Student: The target is a nucleotidyltransferase domain-containing protein from Xanthomonadaceae.

Target sequence: MNALNVLALPQVLMRLEQVRVSLEGARTYLFGSITTGRRPAGDLDVLVVCADDVDSDRARKIMSSVCADYPVHLMIMTFAEEAELEFIAGVNAIEVDGRNA

Starting minibinder: MRRISRSRRELLRVIVERLGAVAEKNPALRGLSVLLSENKGVIENTTDARLIRRFRQDFAERYAEFSEEELRGDGRLIEIILSFFDDLAEDLE

Tutor: All structures here are predicted, and every effect comes from comparing modelled interfaces rather than from measurement.

Student: The first design makes S7T and E10I in binder helix 1, where both old residues touch the target's Phe31. What happens?

Tutor: It is a better predicted binder and becomes the reference for comparison. Thr7 meets target Met75, while Ile10 lies against Phe31 and Phe87. Those aromatic rings probably suit a hydrocarbon side chain better than a charged one.

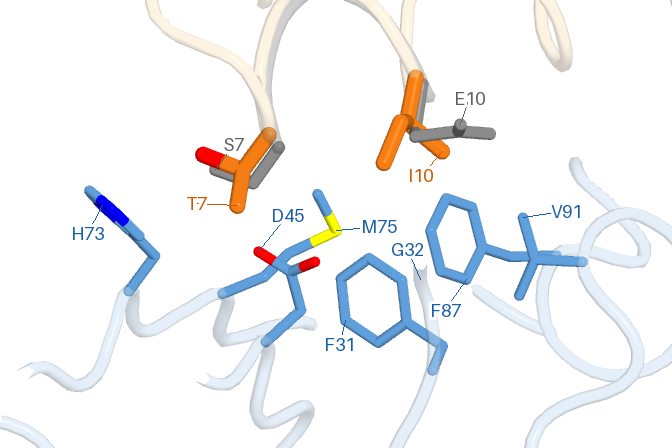
S7T and E10I near target Phe31, Met75 and Phe87, with old side chains gray, new ones orange and target residues blue. Dashes in these pictures mark polar contacts in a single prediction; the description keeps to bonds found in a majority of the models.

Student: What about L11F and V14Y, in the same helix? Both old residues rest on target Phe87.

Tutor: The predicted binder is poorer. Phe11 adds target Met75 and Leu85, and Tyr14 hydrogen-bonds to the backbone of Leu85 and Glu86. However, binder Ile10 and Arg18 lose packing, which may offset the gains.

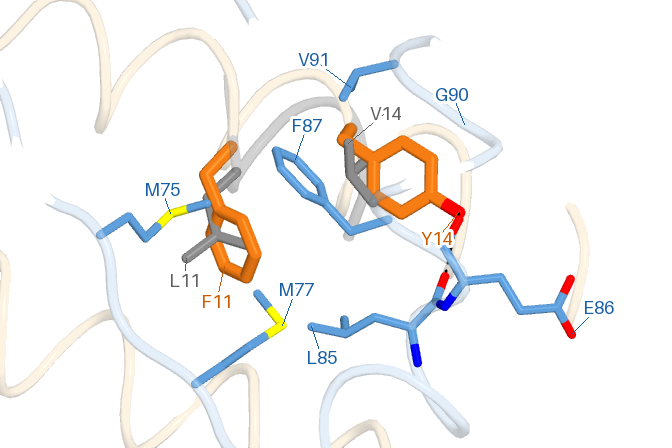
L11F and V14Y beside target Met75, Leu85, Glu86 and Phe87.

Student: Suppose V14Y, at the Phe87 contact, comes with R6S. Binder Arg6 forms a salt bridge with target Asp45.

Tutor: That gives a much poorer predicted binder, with no reliable placement on the target. Losing the bridge may contribute, but there are no contacts to judge by.

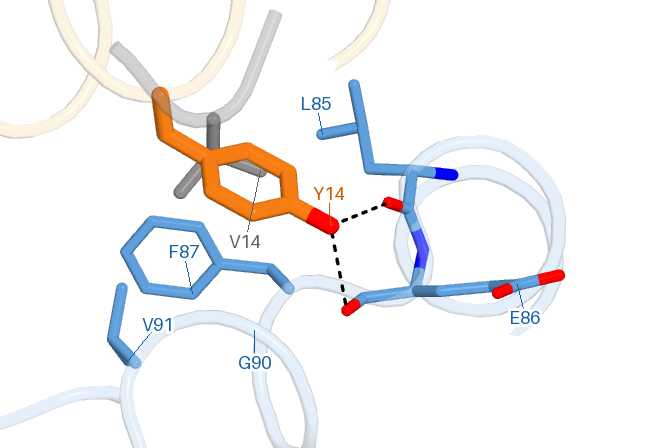
V14Y near target Leu85, Glu86 and Phe87.

Student: And R13N with L77F? Arg13 grazes target Gly90 and Val91, and Leu77, in helix 4, grazes Glu84 and Leu85.

Tutor: This is a far poorer predicted binder. Asn13 makes no lasting contact, and Phe77 leans on Glu84. These small changes do not explain the drop.

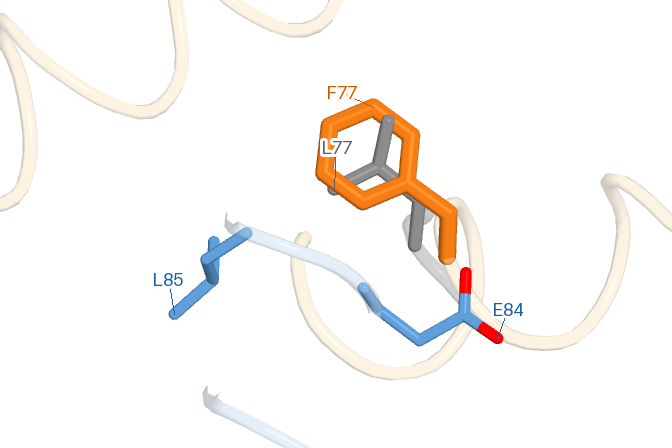
L77F beside target Glu84 and Leu85.

Student: Next are I10V and R18E. Ile10 touches target Phe31 and Phe87. Arg18 bonds to the Glu84 backbone, lies along Leu85 and forms a salt bridge with Glu86.

Tutor: The result is a much poorer predicted binder whose position is uncertain. Glu18 would face an acidic patch, so repulsion is plausible, and the shorter valine may also sacrifice packing.

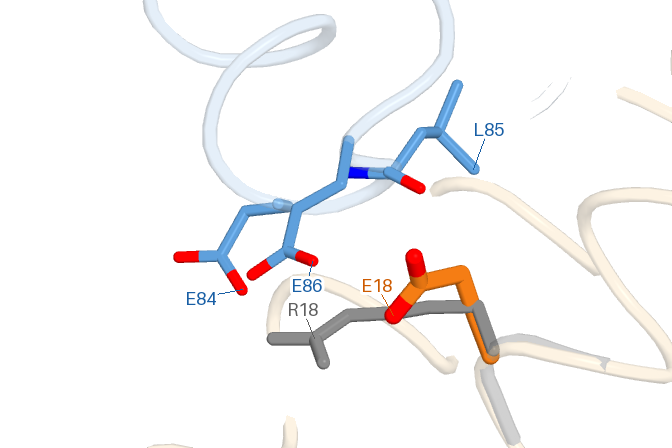
R18E laid onto the reference pose near target Glu84, Leu85 and Glu86.

Student: How do I15Q and L77M fare? Both old residues just brush target Leu85, and Leu77 also Glu84.

Tutor: They make a far poorer predicted binder, without a dependable binding arrangement. Such light contacts cannot explain that, though a polar Gln15 might disturb the binder's own packing.

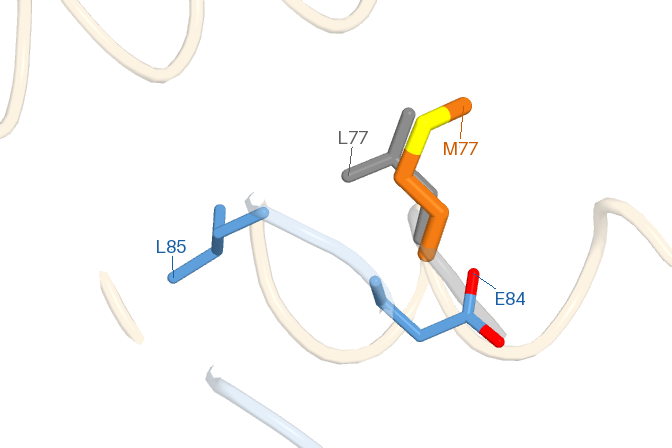
L77M laid onto the reference pose near target Glu84 and Leu85.

Student: What of L11W and R18N? Leu11 sits on target Phe87, and Arg18 spans Glu84 to Glu86.

Tutor: A much poorer predicted binder results, and it docks differently. Trp11 touches Leu85 and Phe87, while Asn18 moves to target Arg60, Met75 and Ile76. Tryptophan's bulk or the lost charge could drive the shift.

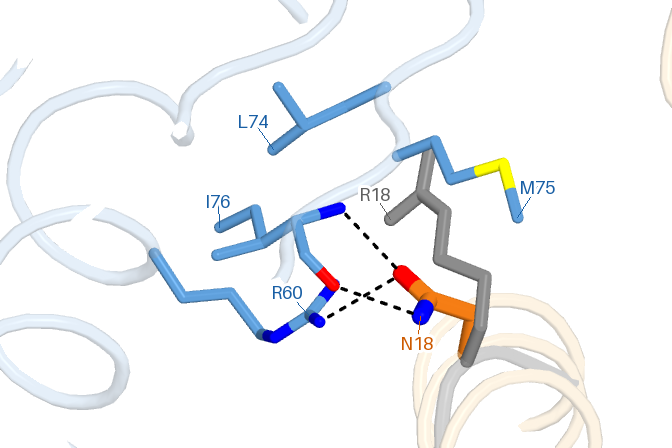
R18N near target Arg60, Met75 and Ile76, with the old binder laid onto the new pose.

Student: Now take R6S, R18K and R76K. These arginines pair with target Asp45, Glu86 and Glu84, respectively.

Tutor: Together they give a poorer predicted binder. Ser6 hydrogen-bonds to target His73. Lys18 keeps its salt bridge but loses the backbone bond, and Lys76 hardly reaches Glu84. Charge alone may not replace arginine's reach and multiple hydrogen-bond donors.

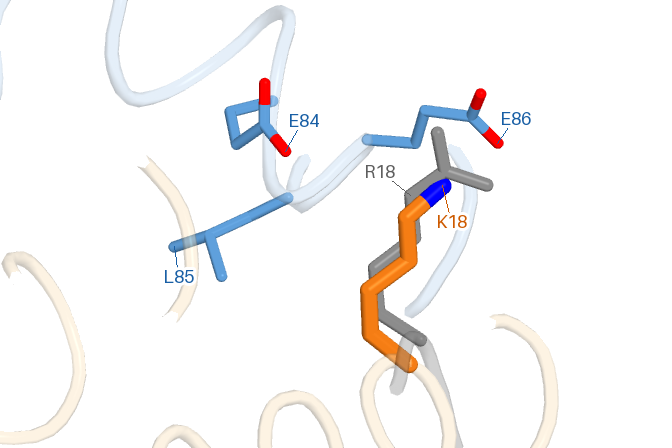
R18K beside target Glu84, Leu85 and Glu86.

Student: And L11F, R13L and R18K? Leu11 contacts target Phe87, Arg13 skims Gly90 and Val91, and Arg18 holds Glu84 to Glu86.

Tutor: Compared with the reference, it is a poorer predicted binder. Phe11 adds Met75 and Leu85, but Leu13 finds no stable partner. Lys18 lacks the backbone bond and Ile10 leaves Phe87, and either loss could matter.

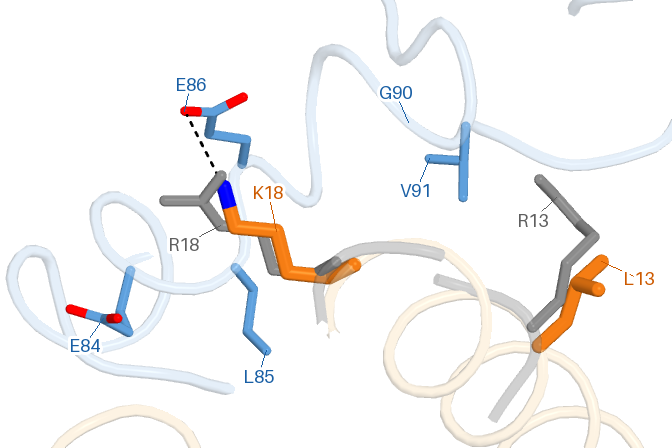
R13L and R18K near target Glu84, Glu86, Gly90 and Val91.

Student: Consider S5N, R6S and T7A, where helix 1 begins. Ser5 has no regular partner, Arg6 pairs with target Asp45, and Thr7 touches Met75.

Tutor: This is a better predicted binder and the new reference. Asn5 rests on target His73, Ser6 hydrogen-bonds to Asp45 and His73, and Ala7 meets Phe31. Small side chains may let this end sit closer. R6S also appears in poorer designs, so its neighbours seem to matter.

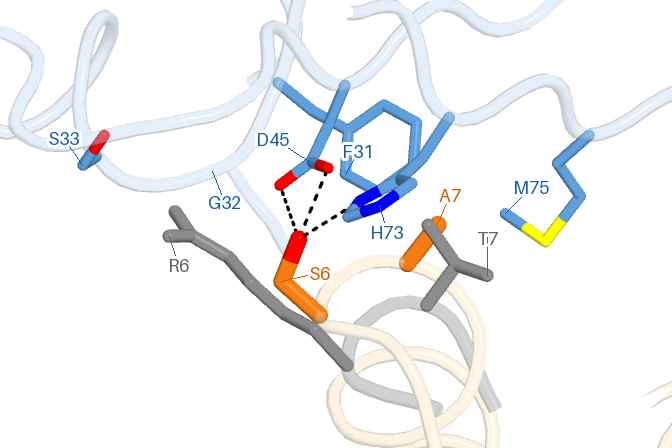
R6S and T7A near target Phe31, Asp45 and His73.

Student: What do L11F and V14Y do on this reference? Leu11 touches target Met75 and Phe87, and Val14 touches Phe87.

Tutor: Here they make a better predicted binder, which becomes the reference. Phe11 adds Leu85. Tyr14 bonds to the backbone of Leu85 and Glu86 and covers Phe87 and Gly90, while the binder's Ala7 backbone now bonds to Asp45. The same pair fared worse earlier, so the changes at positions 5 to 7 probably help accommodate the rings.

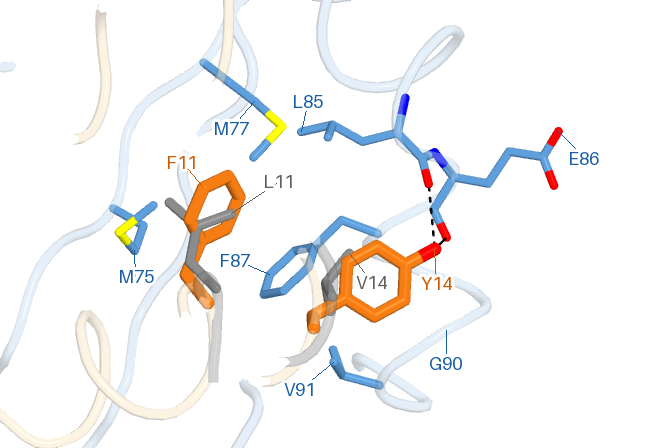
L11F and V14Y beside target Met75, Leu85, Glu86 and Phe87.

Student: Then A7P with A21P? Ala7 touches target Phe31 and His73 and bonds to Asp45, whereas Ala21 has no consistent contact.

Tutor: The predicted binder is far poorer. Pro7 adds Met75 but loses the Asp45 bond, Ser6 loses its bond to His73, and Pro21 stays clear of the target. Proline has no backbone NH to donate and can distort helices, so either substitution may be responsible.

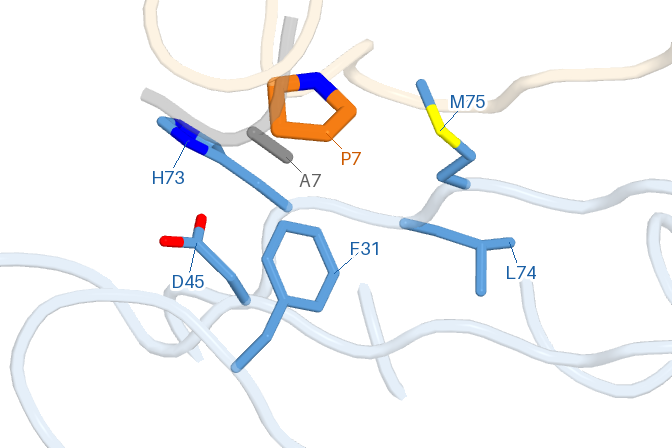
A7P beside target Phe31, Asp45, His73 and Met75.

Student: How about N5K and I10T? Asn5 lies on target His73, and Ile10 on Phe31.

Tutor: That is a poorer predicted binder. Both contacts persist, but binder Arg18 loses a bond to the Leu85 backbone. Polar threonine may suit Phe31 less well, although Lys5 could share the blame.

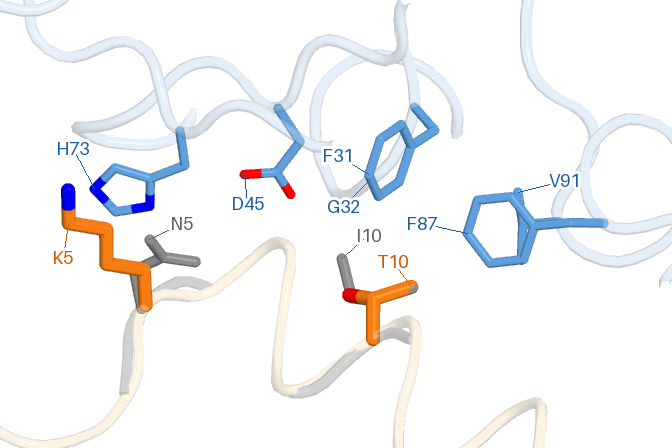
N5K and I10T near target His73 and Phe31.

Student: What happens with I10F, Y14N and R18A? Ile10 touches target Phe31, while Tyr14 and Arg18 grip the backbone from Glu84 to Glu86.

Tutor: We get a much poorer predicted binder with no trustworthy placement. Shortening residues 14 and 18 probably removes that grip, and Phe10's own effect is unknown.

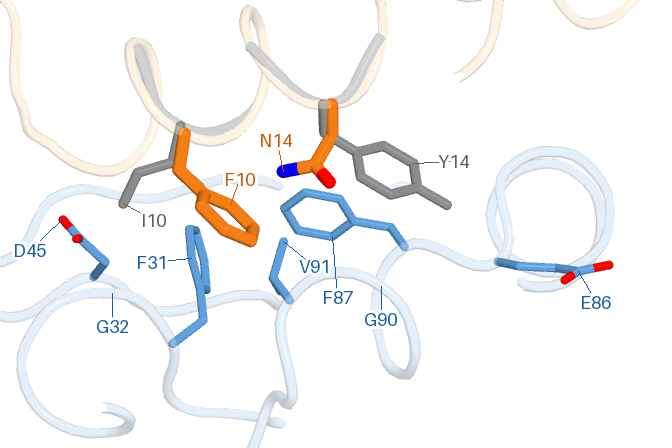
I10F and Y14N laid onto the reference pose near target Phe31, Glu86 and Phe87.

Student: And N5M with R76Y? Asn5 contacts target His73, and Arg76, in helix 4, forms a salt bridge with Glu84.

Tutor: The pair yields a far poorer predicted binder that cannot be confidently positioned. Tyrosine cannot supply the positive charge, which is a plausible cause.

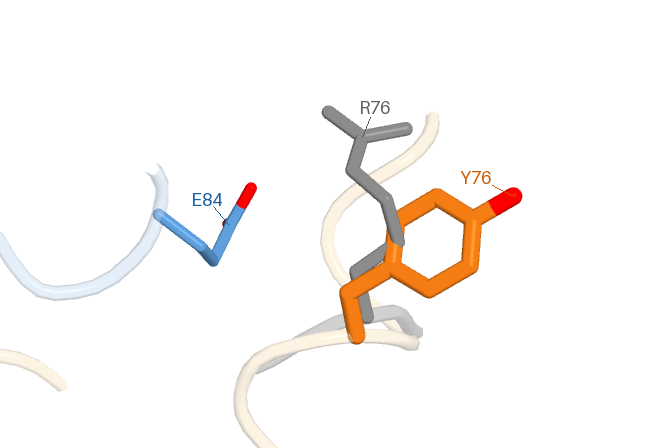
R76Y laid onto the reference pose beside target Glu84.

Student: Suppose R76Y, at that Glu84 bridge, comes with R8L. Arg8 touches target Met75 and sits near the like-charged Arg60.

Tutor: It is a much poorer predicted binder, with its placement unresolved. Any relief from repulsion appears insufficient. Two such results with R76Y suggest the bridge matters, though neither isolates it.

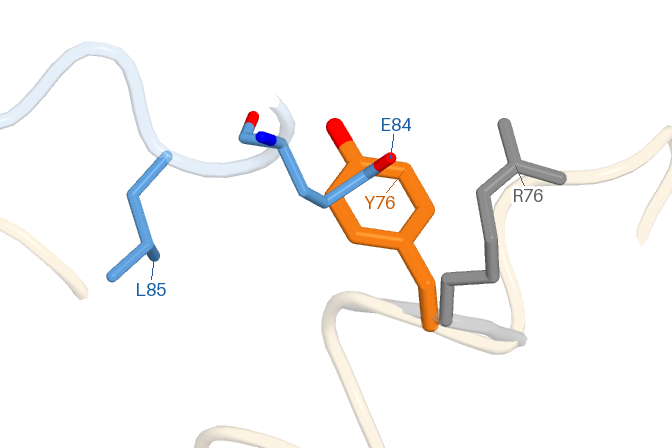
R76Y laid onto the reference pose near target Glu84 and Leu85.

Student: Which design is best overall?

Tutor: The one carrying S5N, R6S, S7A, E10I, L11F and V14Y. It is a far better predicted binder than the start, with a confidently modelled interface.

Final sequence: MRRINSARRIFLRYIVERLGAVAEKNPALRGLSVLLSENKGVIENTTDARLIRRFRQDFAERYAEFSEEELRGDGRLIEIILSFFDDLAEDLE

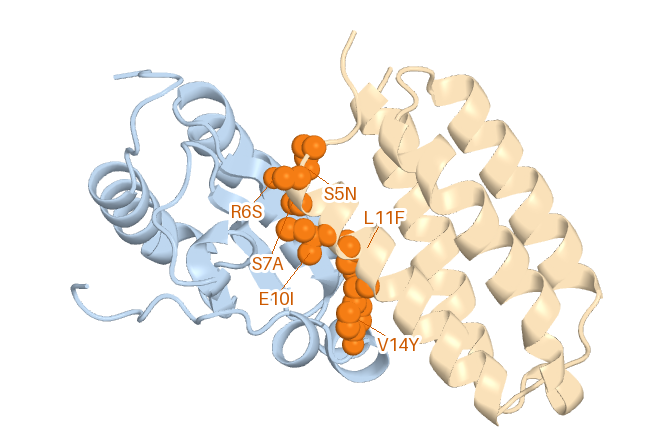
The final complex, with the target pale blue, the binder pale orange and the changed side chains as orange spheres.

Student: So what does this target want?

Tutor: The predictions favor compact binder residues at 5 to 7, with hydrogen bonds to target Asp45 and His73. Hydrophobic Ile10 suits Phe31. With that compact helix start in place, aromatic Phe11 and Tyr14 cover the Met75, Leu85 and Phe87 surface, and Tyr14 also bonds to the target's backbone. Around target Glu84 to Glu86, they favor keeping Arg18 and Arg76, alongside the packing of Ile80.

They disfavor replacing those arginines, even with lysine, putting prolines in helix 1, and making position 10 smaller or polar. Designs altering the lightly contacting positions 13, 15 and 77 also fare worse. Every design combines substitutions, so these preferences remain inferences.